Engineer: A loop glutamate, flanked by a tyrosine and a valine, marks this site on the divalent cation tolerance protein of Cryptosporidium.

The target is: MADKVDEFDAILVYVTTSSQSEALLIAKTLVEQNLCACVNIIPEIRSIYSYDGKINDNIEVMLVIKSTQDLFPALEKNILELHSYEVPEIIATKIDFGHSKFINWIRETVKKE

The starting nanobody, numbered sequentially rather than by an antibody scheme, is: QVQLVESGGGLVQTGGSLRLSCAASGRTFSISAMGWFRQAPGKEREFVSSIKLRRDRTFYANSVKGRFTISRDNAKNTVYLQMNSLKAEDTAVYYCAALTNPFGSALDENAYDYWGQGTQVTVSS

Co-folded model of the target and the binder:
């Protein structure tokens, strides 16, 4: 039980982009800087939303980012620097359950402090 | 509605420089990004550079990185494209464009709502 007190919460962060090349640039940058342990790229999603009285229907790319809660501000800052949208989707949720070796790997891989 | 007026095109020798300007008027408060695109004869229009206006974040096509610089004035209604070390392959009609949807990509030609008439840039050897 002592190990649980010292662990930082693992999180999933969802980010959408307009293209595969943008997604790849963001993913590689974040992993290289140890701001996340892993990024899954879902190459095609269909996004439907309302803006300025219009329904938009676009093909986008989804990133699923594995990191820790303490790094979210740095993740957000770096994604905003790279992202081609003015208001990108950057949302997170805690990982409530996971295979402990994988969760520990996330925590060990990401940048401390 | 937004209107865009380009200027600064012309004829220049290889290795030379030109500065393009694009002045926006109308409902300029709605513009989230402005960009430059170009089209050479017989080719598809291609992305050159763009700037997100609220963060001043700039983007460049790989073919122009290090040679072209996009910027804007303090009023944020005019953007410039400084083109240095010009090459023959930079010859094209250059279009200014404005993007108003903040959820649209500053890199995506199809996201841009408003377009200028274009200005010819010709680089001779």
């Amino acid at each position: 039980m002592a190990d649980k007190v010292d662990e930082f919460d693992a999180i999933l962060v969802y980010v959408t982009t307009s293209s595969q090349s943008e997604a790849l640039l963001i993913a590689k940058t974040l992993v290289e800087q140890n701001l996340c342990a892993c990024v899954n790229i879902i190459p095609e999603i269909r996004s439907i939303y309302s803006y300025d009285g219009k329904i938009n229907d676009n093909i986008e790319v989804m990133l699923v980012i594995k990191s820790t809660q303490d790094l979210f501000p740095a993740l957000e800052k770096n994604i905003l620097e790279l992202h081609s949208y003015e208001v990108p989707e950057i949302i997170a949720t805690k990982i409530d359950f996971g295979h402990s070796k994988f969760i520990n790997w996330i925590r060990e891989t990401v940048k401390k402090e | 509605q937004v209107q865009l007026v380009e200027s600064g095109g012309g004829l220049v020798q290889t290795g030379g420089s030109l500065r393009l300007s694009c002045a926006a008027s109308g409902r300029t408060f709605s513009i989230s990004a402005m960009g430059w695109f170009r089209q050479a004869p017989g080719k598809e229009r291609e992305f050159v550079s763009s700037i997100k206006l609220r963060r001043d974040r700039t983007f460049y096509a790989n073919s122009v990185k290090g040679r072209f610089t996009i910027s804007r004035d303090n009023a944020k209604n005019t953007v410039y494209l400084q083109m240095n070390s010009l090459k023959a392959e930079d010859t094209a009609v250059y279009y200014c464009a404005a993007l108003t949807n903040p959820f649209g990509s500053a890199l995506d030609e199809n996201a841009y709502d408003y377009w200028g008439q274009g200005t010819q840039v010709t680089v001779s050897s």

How do they meet?

Analyst: That glutamate is E86, and the binder's CDR2 and CDR3 converge on its loop. All structures and binding effects here are predictions, and none of these binders has been made or assayed.

Engineer: What do S105D and L107M in CDR3 do?

Analyst: The modelled interaction gets far weaker. Binder S105 normally hydrogen-bonds to target S18 and S84, and binder L107 rests against that same S84. The mutant cannot be placed reliably, so its contacts offer no explanation.

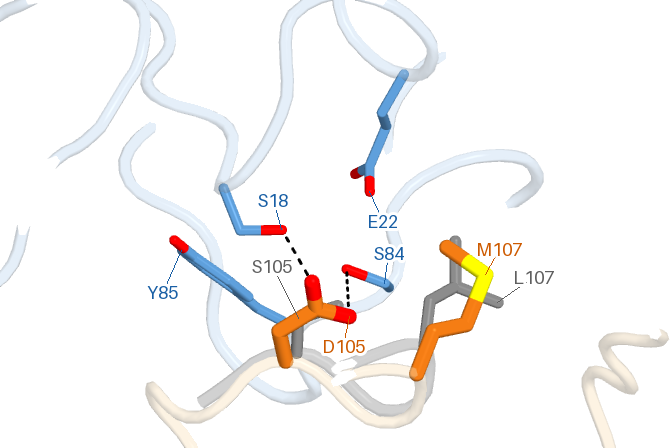
S105D and L107M near target S18, S84 and Y85, with old side chains gray, new ones orange and target residues blue. Only one of the repeated predictions is pictured each time, with dashes for its possible hydrogen bonds; the text follows the consensus of the predictions, so the two can differ.

Engineer: And R54V in CDR2 with P102F in CDR3?

Analyst: Modelled strength is about unchanged, so the start remains the running best. Valine still touches target E86. Phenylalanine keeps proline's backbone hydrogen bonds to target E86 and V87 and adds one to Y51, but binder R55 loses its salt bridge to target E81. Gains and losses may cancel.

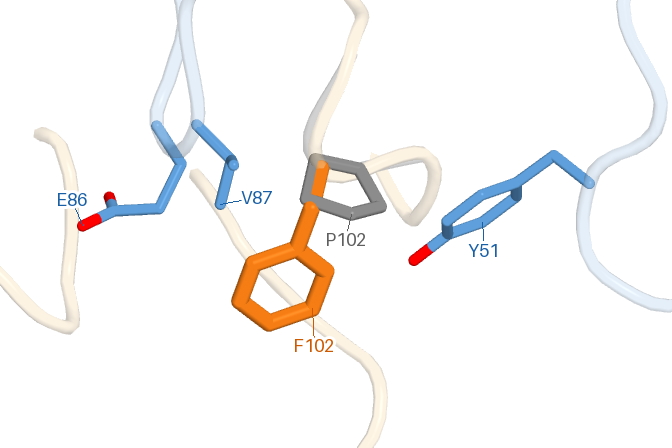
P102F beside target Y51, E86 and V87.

Engineer: What about K52L and D56G in CDR2?

Analyst: The modelled interaction becomes far stronger, making this the running best. Lysine's hydrogen bonds to the target backbone at H83 and Y85 give way to leucine packing against S84, Y85 and E86, perhaps avoiding a buried charge. Binder R54 and R55 gain hydrogen bonds to target E86 and L80 respectively, though the E81 salt bridge goes. Binder position 56 makes no lasting contact either way, but glycine could help the loop settle.

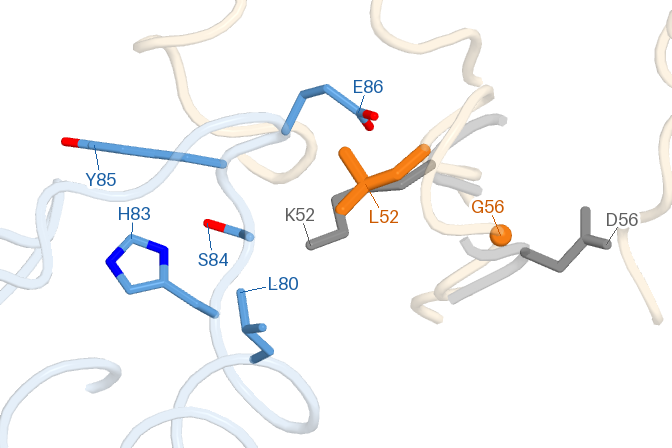
K52L and D56G with target L80 and H83 through E86.

Engineer: Building on that, F59Q in CDR2 and N101D in CDR3?

Analyst: They weaken the modelled interaction greatly. Phenylalanine lies against target H83 and S84, which glutamine only grazes. Aspartate keeps asparagine's hydrogen bond to target Y49, so lost packing or the added charge may be responsible.

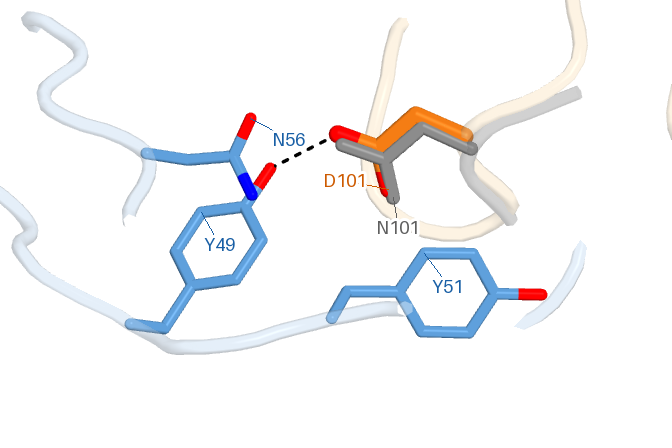
N101D near target Y49, Y51 and N56.

Engineer: How about L52F with F103L in CDR3?

Analyst: This mutant's modelled interaction is weaker. Binder F52 touches the same residues as leucine, while L103 keeps target Y49 and V87 but loses Y51. An aromatic ring may span those tyrosines better, though extra bulk at 52 could also matter.

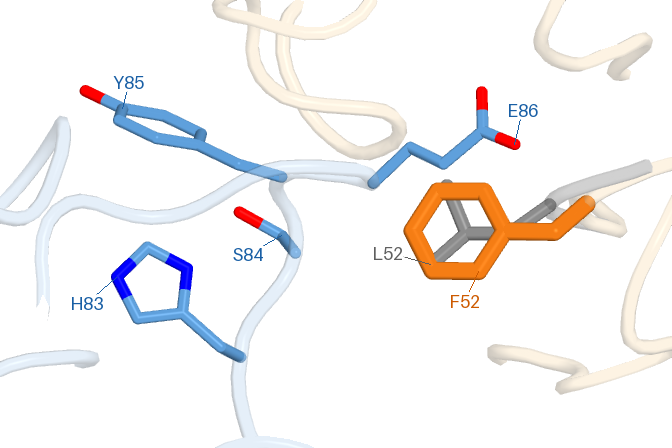
L52F beside target S84, Y85 and E86.

Engineer: And L52G with P102K?

Analyst: A far weaker modelled interaction results. Glycine gives up all of leucine's packing on the target loop, whereas lysine retains proline's contacts with target Y51, E86 and V87. That suggests the missing leucine matters, although losing proline's rigidity may contribute.

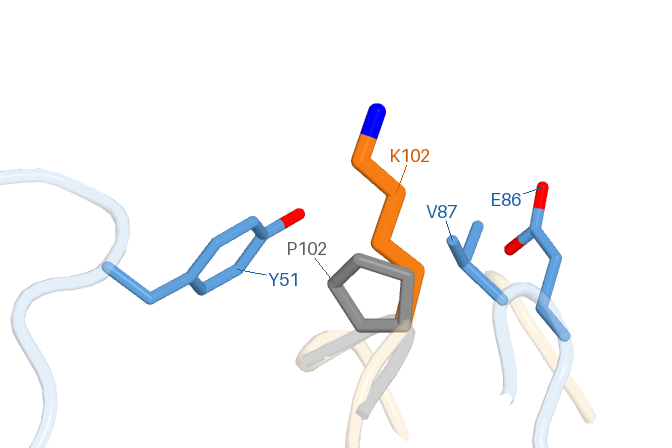
P102K with target Y51, E86 and V87.

Engineer: What follows from R55S and S105N?

Analyst: The modelled interaction weakens sharply. In the running best, R55 hydrogen-bonds to the target backbone at L80, H83 and Y85. Serine, presumably too short, keeps only the bond from its own backbone to target E86. Binder N105 preserves the bonds to target S18 and S84, but binder L52 loses some packing.

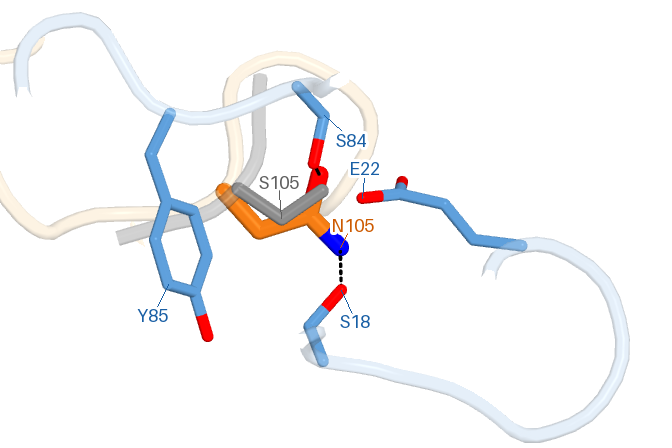
S105N near target S18, S84 and Y85.

Engineer: What about S32T in CDR1 with N101K?

Analyst: Together they make the modelled interaction weaker. Threonine touches target E86 as serine does. Lysine hydrogen-bonds to target N56 instead of Y49, and binder P102 stops packing against target E86, so the longer side chain may unsettle CDR3.

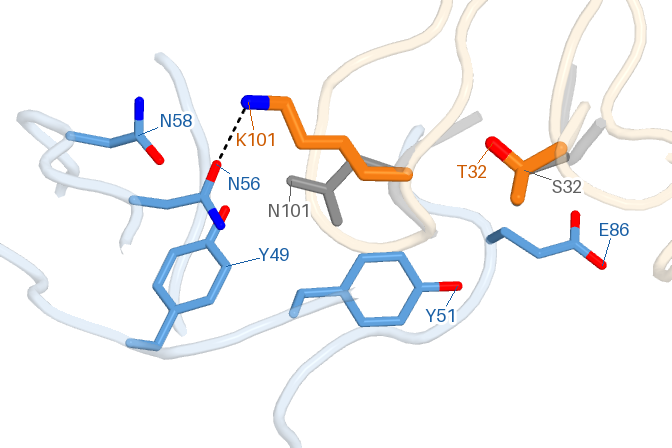
N101K and S32T with target Y49, N56 and E86.

Engineer: And S32T paired with R55H?

Analyst: Again the modelled interaction is weaker. Threonine keeps its contact, but histidine merely brushes target E86 and makes none of arginine's hydrogen bonds. It probably lacks the reach and multiple donors that suit those backbone carbonyls.

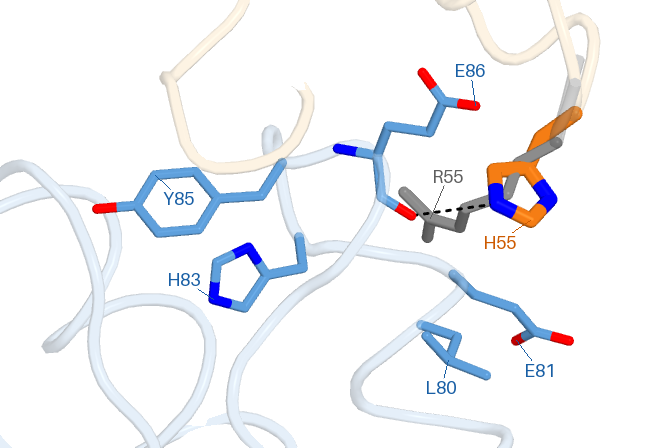
R55H near target L80, H83, Y85 and E86.

Engineer: How do N101P and G104L in CDR3 fare?

Analyst: The modelled interaction loses strength. Proline leans on target Y51 but cannot replace asparagine's hydrogen bond to Y49. Leucine, like glycine, only skims the target, apparently offering little in return.

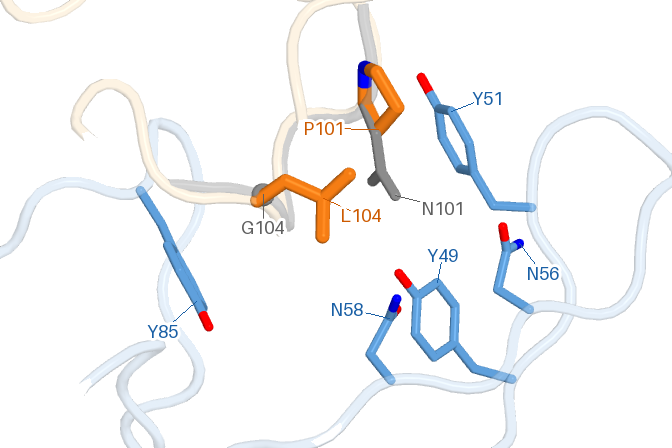
N101P and G104L among target Y49, Y51, N58 and Y85.

Engineer: What of R57Q in CDR2 and A106F in CDR3?

Analyst: That pair leaves the modelled interaction much weaker. Glutamine keeps arginine's contact with target E81 and adds bonds to the L80 and E81 backbone. However, phenylalanine loses alanine's backbone bond to target S84, and binder L52 and F59 lose packing there. The large ring may wedge the surfaces apart.

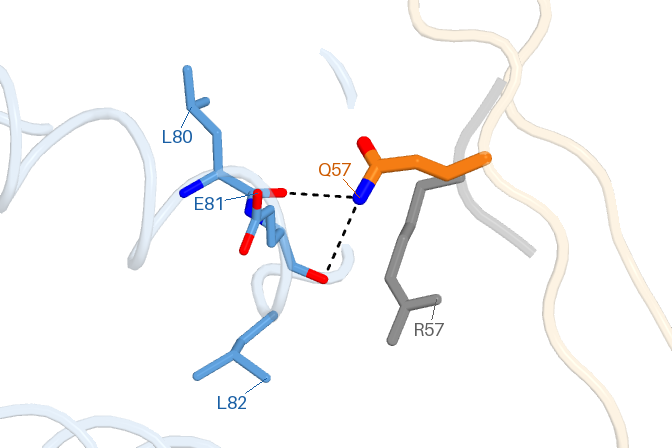
R57Q beside target L80, E81 and L82.

Engineer: And L52D with L53W in CDR2?

Analyst: The modelled interaction gets far weaker. Aspartate loses leucine's packing against target S84, Y85 and E86, and tryptophan loses a faint touch on E86. A carboxylate is plausibly unwelcome beside that glutamate.

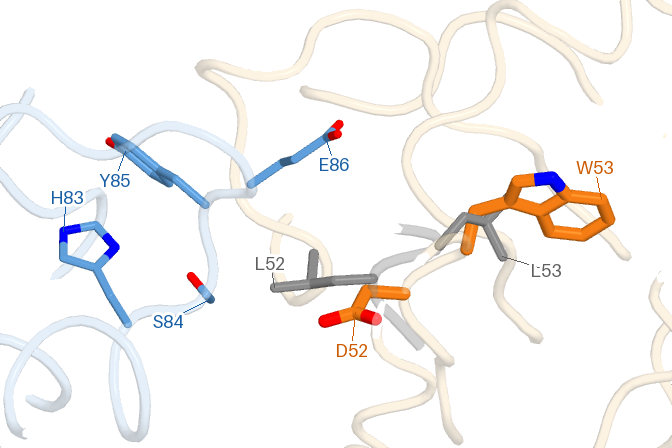
L52D and L53W with target H83 through E86.

Engineer: What happens with R27N in CDR1 and F59L?

Analyst: The mutant has a weaker modelled interaction. Asparagine drops arginine's glancing contact with target D52. Leucine reaches target S84 but not H83, suggesting that phenylalanine's broad face covers this stretch better.

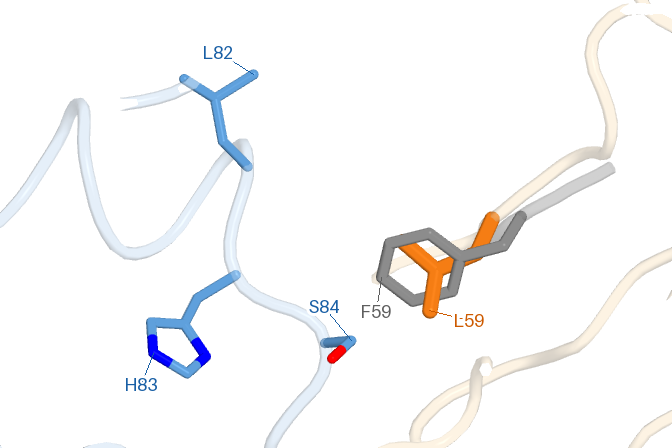
F59L near target L82, H83 and S84.

Engineer: How about L53V and R57N?

Analyst: The modelled interaction gets stronger, and this mutant becomes the running best. Valine, like leucine, hardly meets target E86. Where arginine rests against target E81, asparagine hydrogen-bonds to the backbone of L80 and E81. A compact amide may suit this helix end, though neither mutation is seen alone.

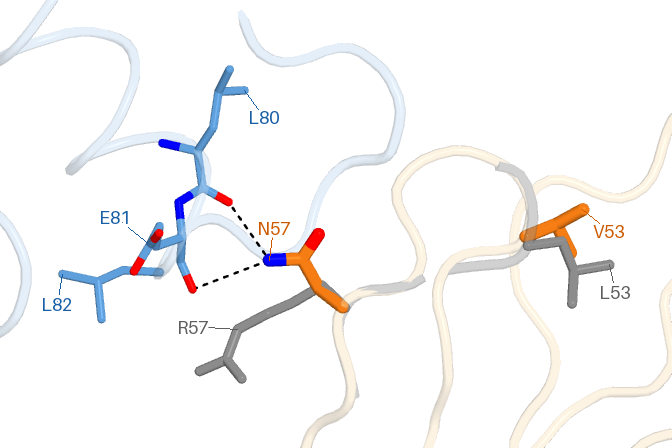
R57N and L53V with target L80, E81 and L82.

Engineer: From there, N57K with G104L?

Analyst: The modelled interaction holds about level, and the running best stays. Lysine trades the bond to target L80 for a salt bridge and packing with E81, possibly an even exchange. Leucine again makes only marginal contact, and binder S105 loses its bond to target S18.

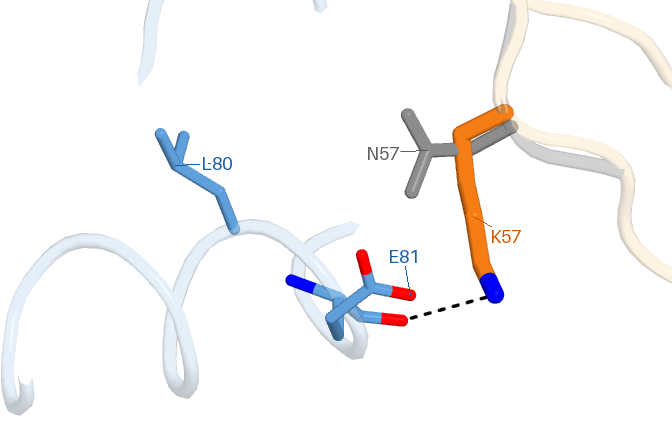
N57K beside target L80 and E81.

Engineer: And R55W with F59Q?

Analyst: They make the modelled interaction far weaker. Tryptophan engages target E86 but loses arginine's bonds to L80, H83 and Y85. Glutamine swaps packing on target H83 and S84 for a bond to the L82 backbone, which apparently does not compensate.

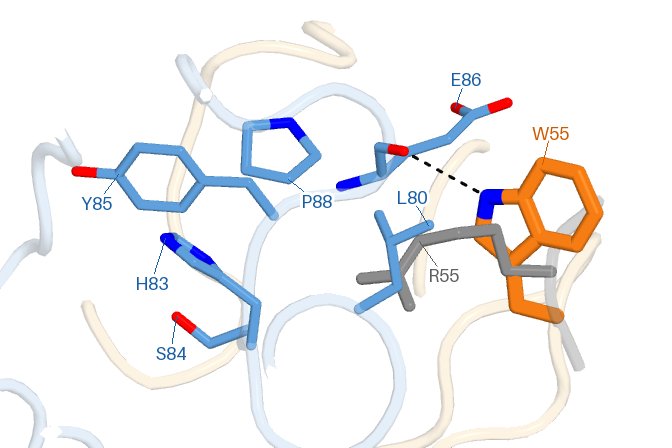
R55W near target L80, H83, Y85 and E86.

Engineer: Which design comes out best overall?

Analyst: The one carrying K52L, L53V, D56G and R57N, with a confidently predicted interface and a far stronger modelled interaction than the start.

Its sequence is: QVQLVESGGGLVQTGGSLRLSCAASGRTFSISAMGWFRQAPGKEREFVSSILVRRGNTFYANSVKGRFTISRDNAKNTVYLQMNSLKAEDTAVYYCAALTNPFGSALDENAYDYWGQGTQVTVSS

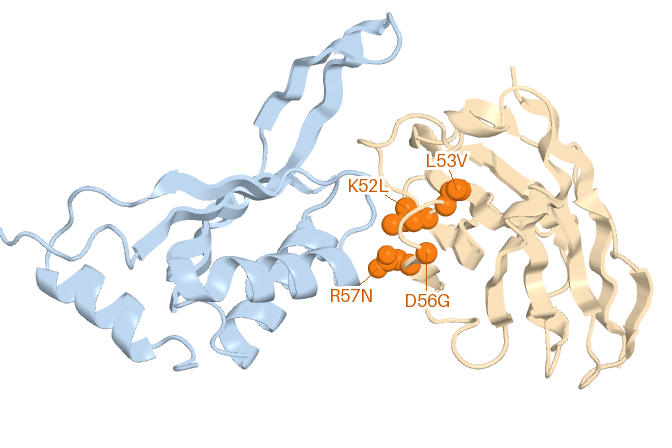
The final complex, with the target pale blue, the binder pale orange and side chains that differ from the start as orange spheres.

Engineer: So what does this target want from a binder?

Analyst: The predictions favor gripping its L80 to V87 stretch, largely by the backbone, though paired mutations make each preference an inference. In CDR2, they favor leucine at 52 against target S84 to E86, arginine at 55 reaching several carbonyls, a hydrogen-bond donor such as asparagine at 57, and phenylalanine at 59 over target H83 and S84.

In CDR3, they favor N101 bonding to target Y49, F103 spanning target Y49 and Y51, and small residues at 105 and 106 beside target S84. Binder position 102 pairs its backbone with target E86 and V87, with either proline or phenylalanine. The predictions argue against glycine or aspartate at binder position 52, replacing R55, removing the rings at 59 and 103, and adding bulk at 106.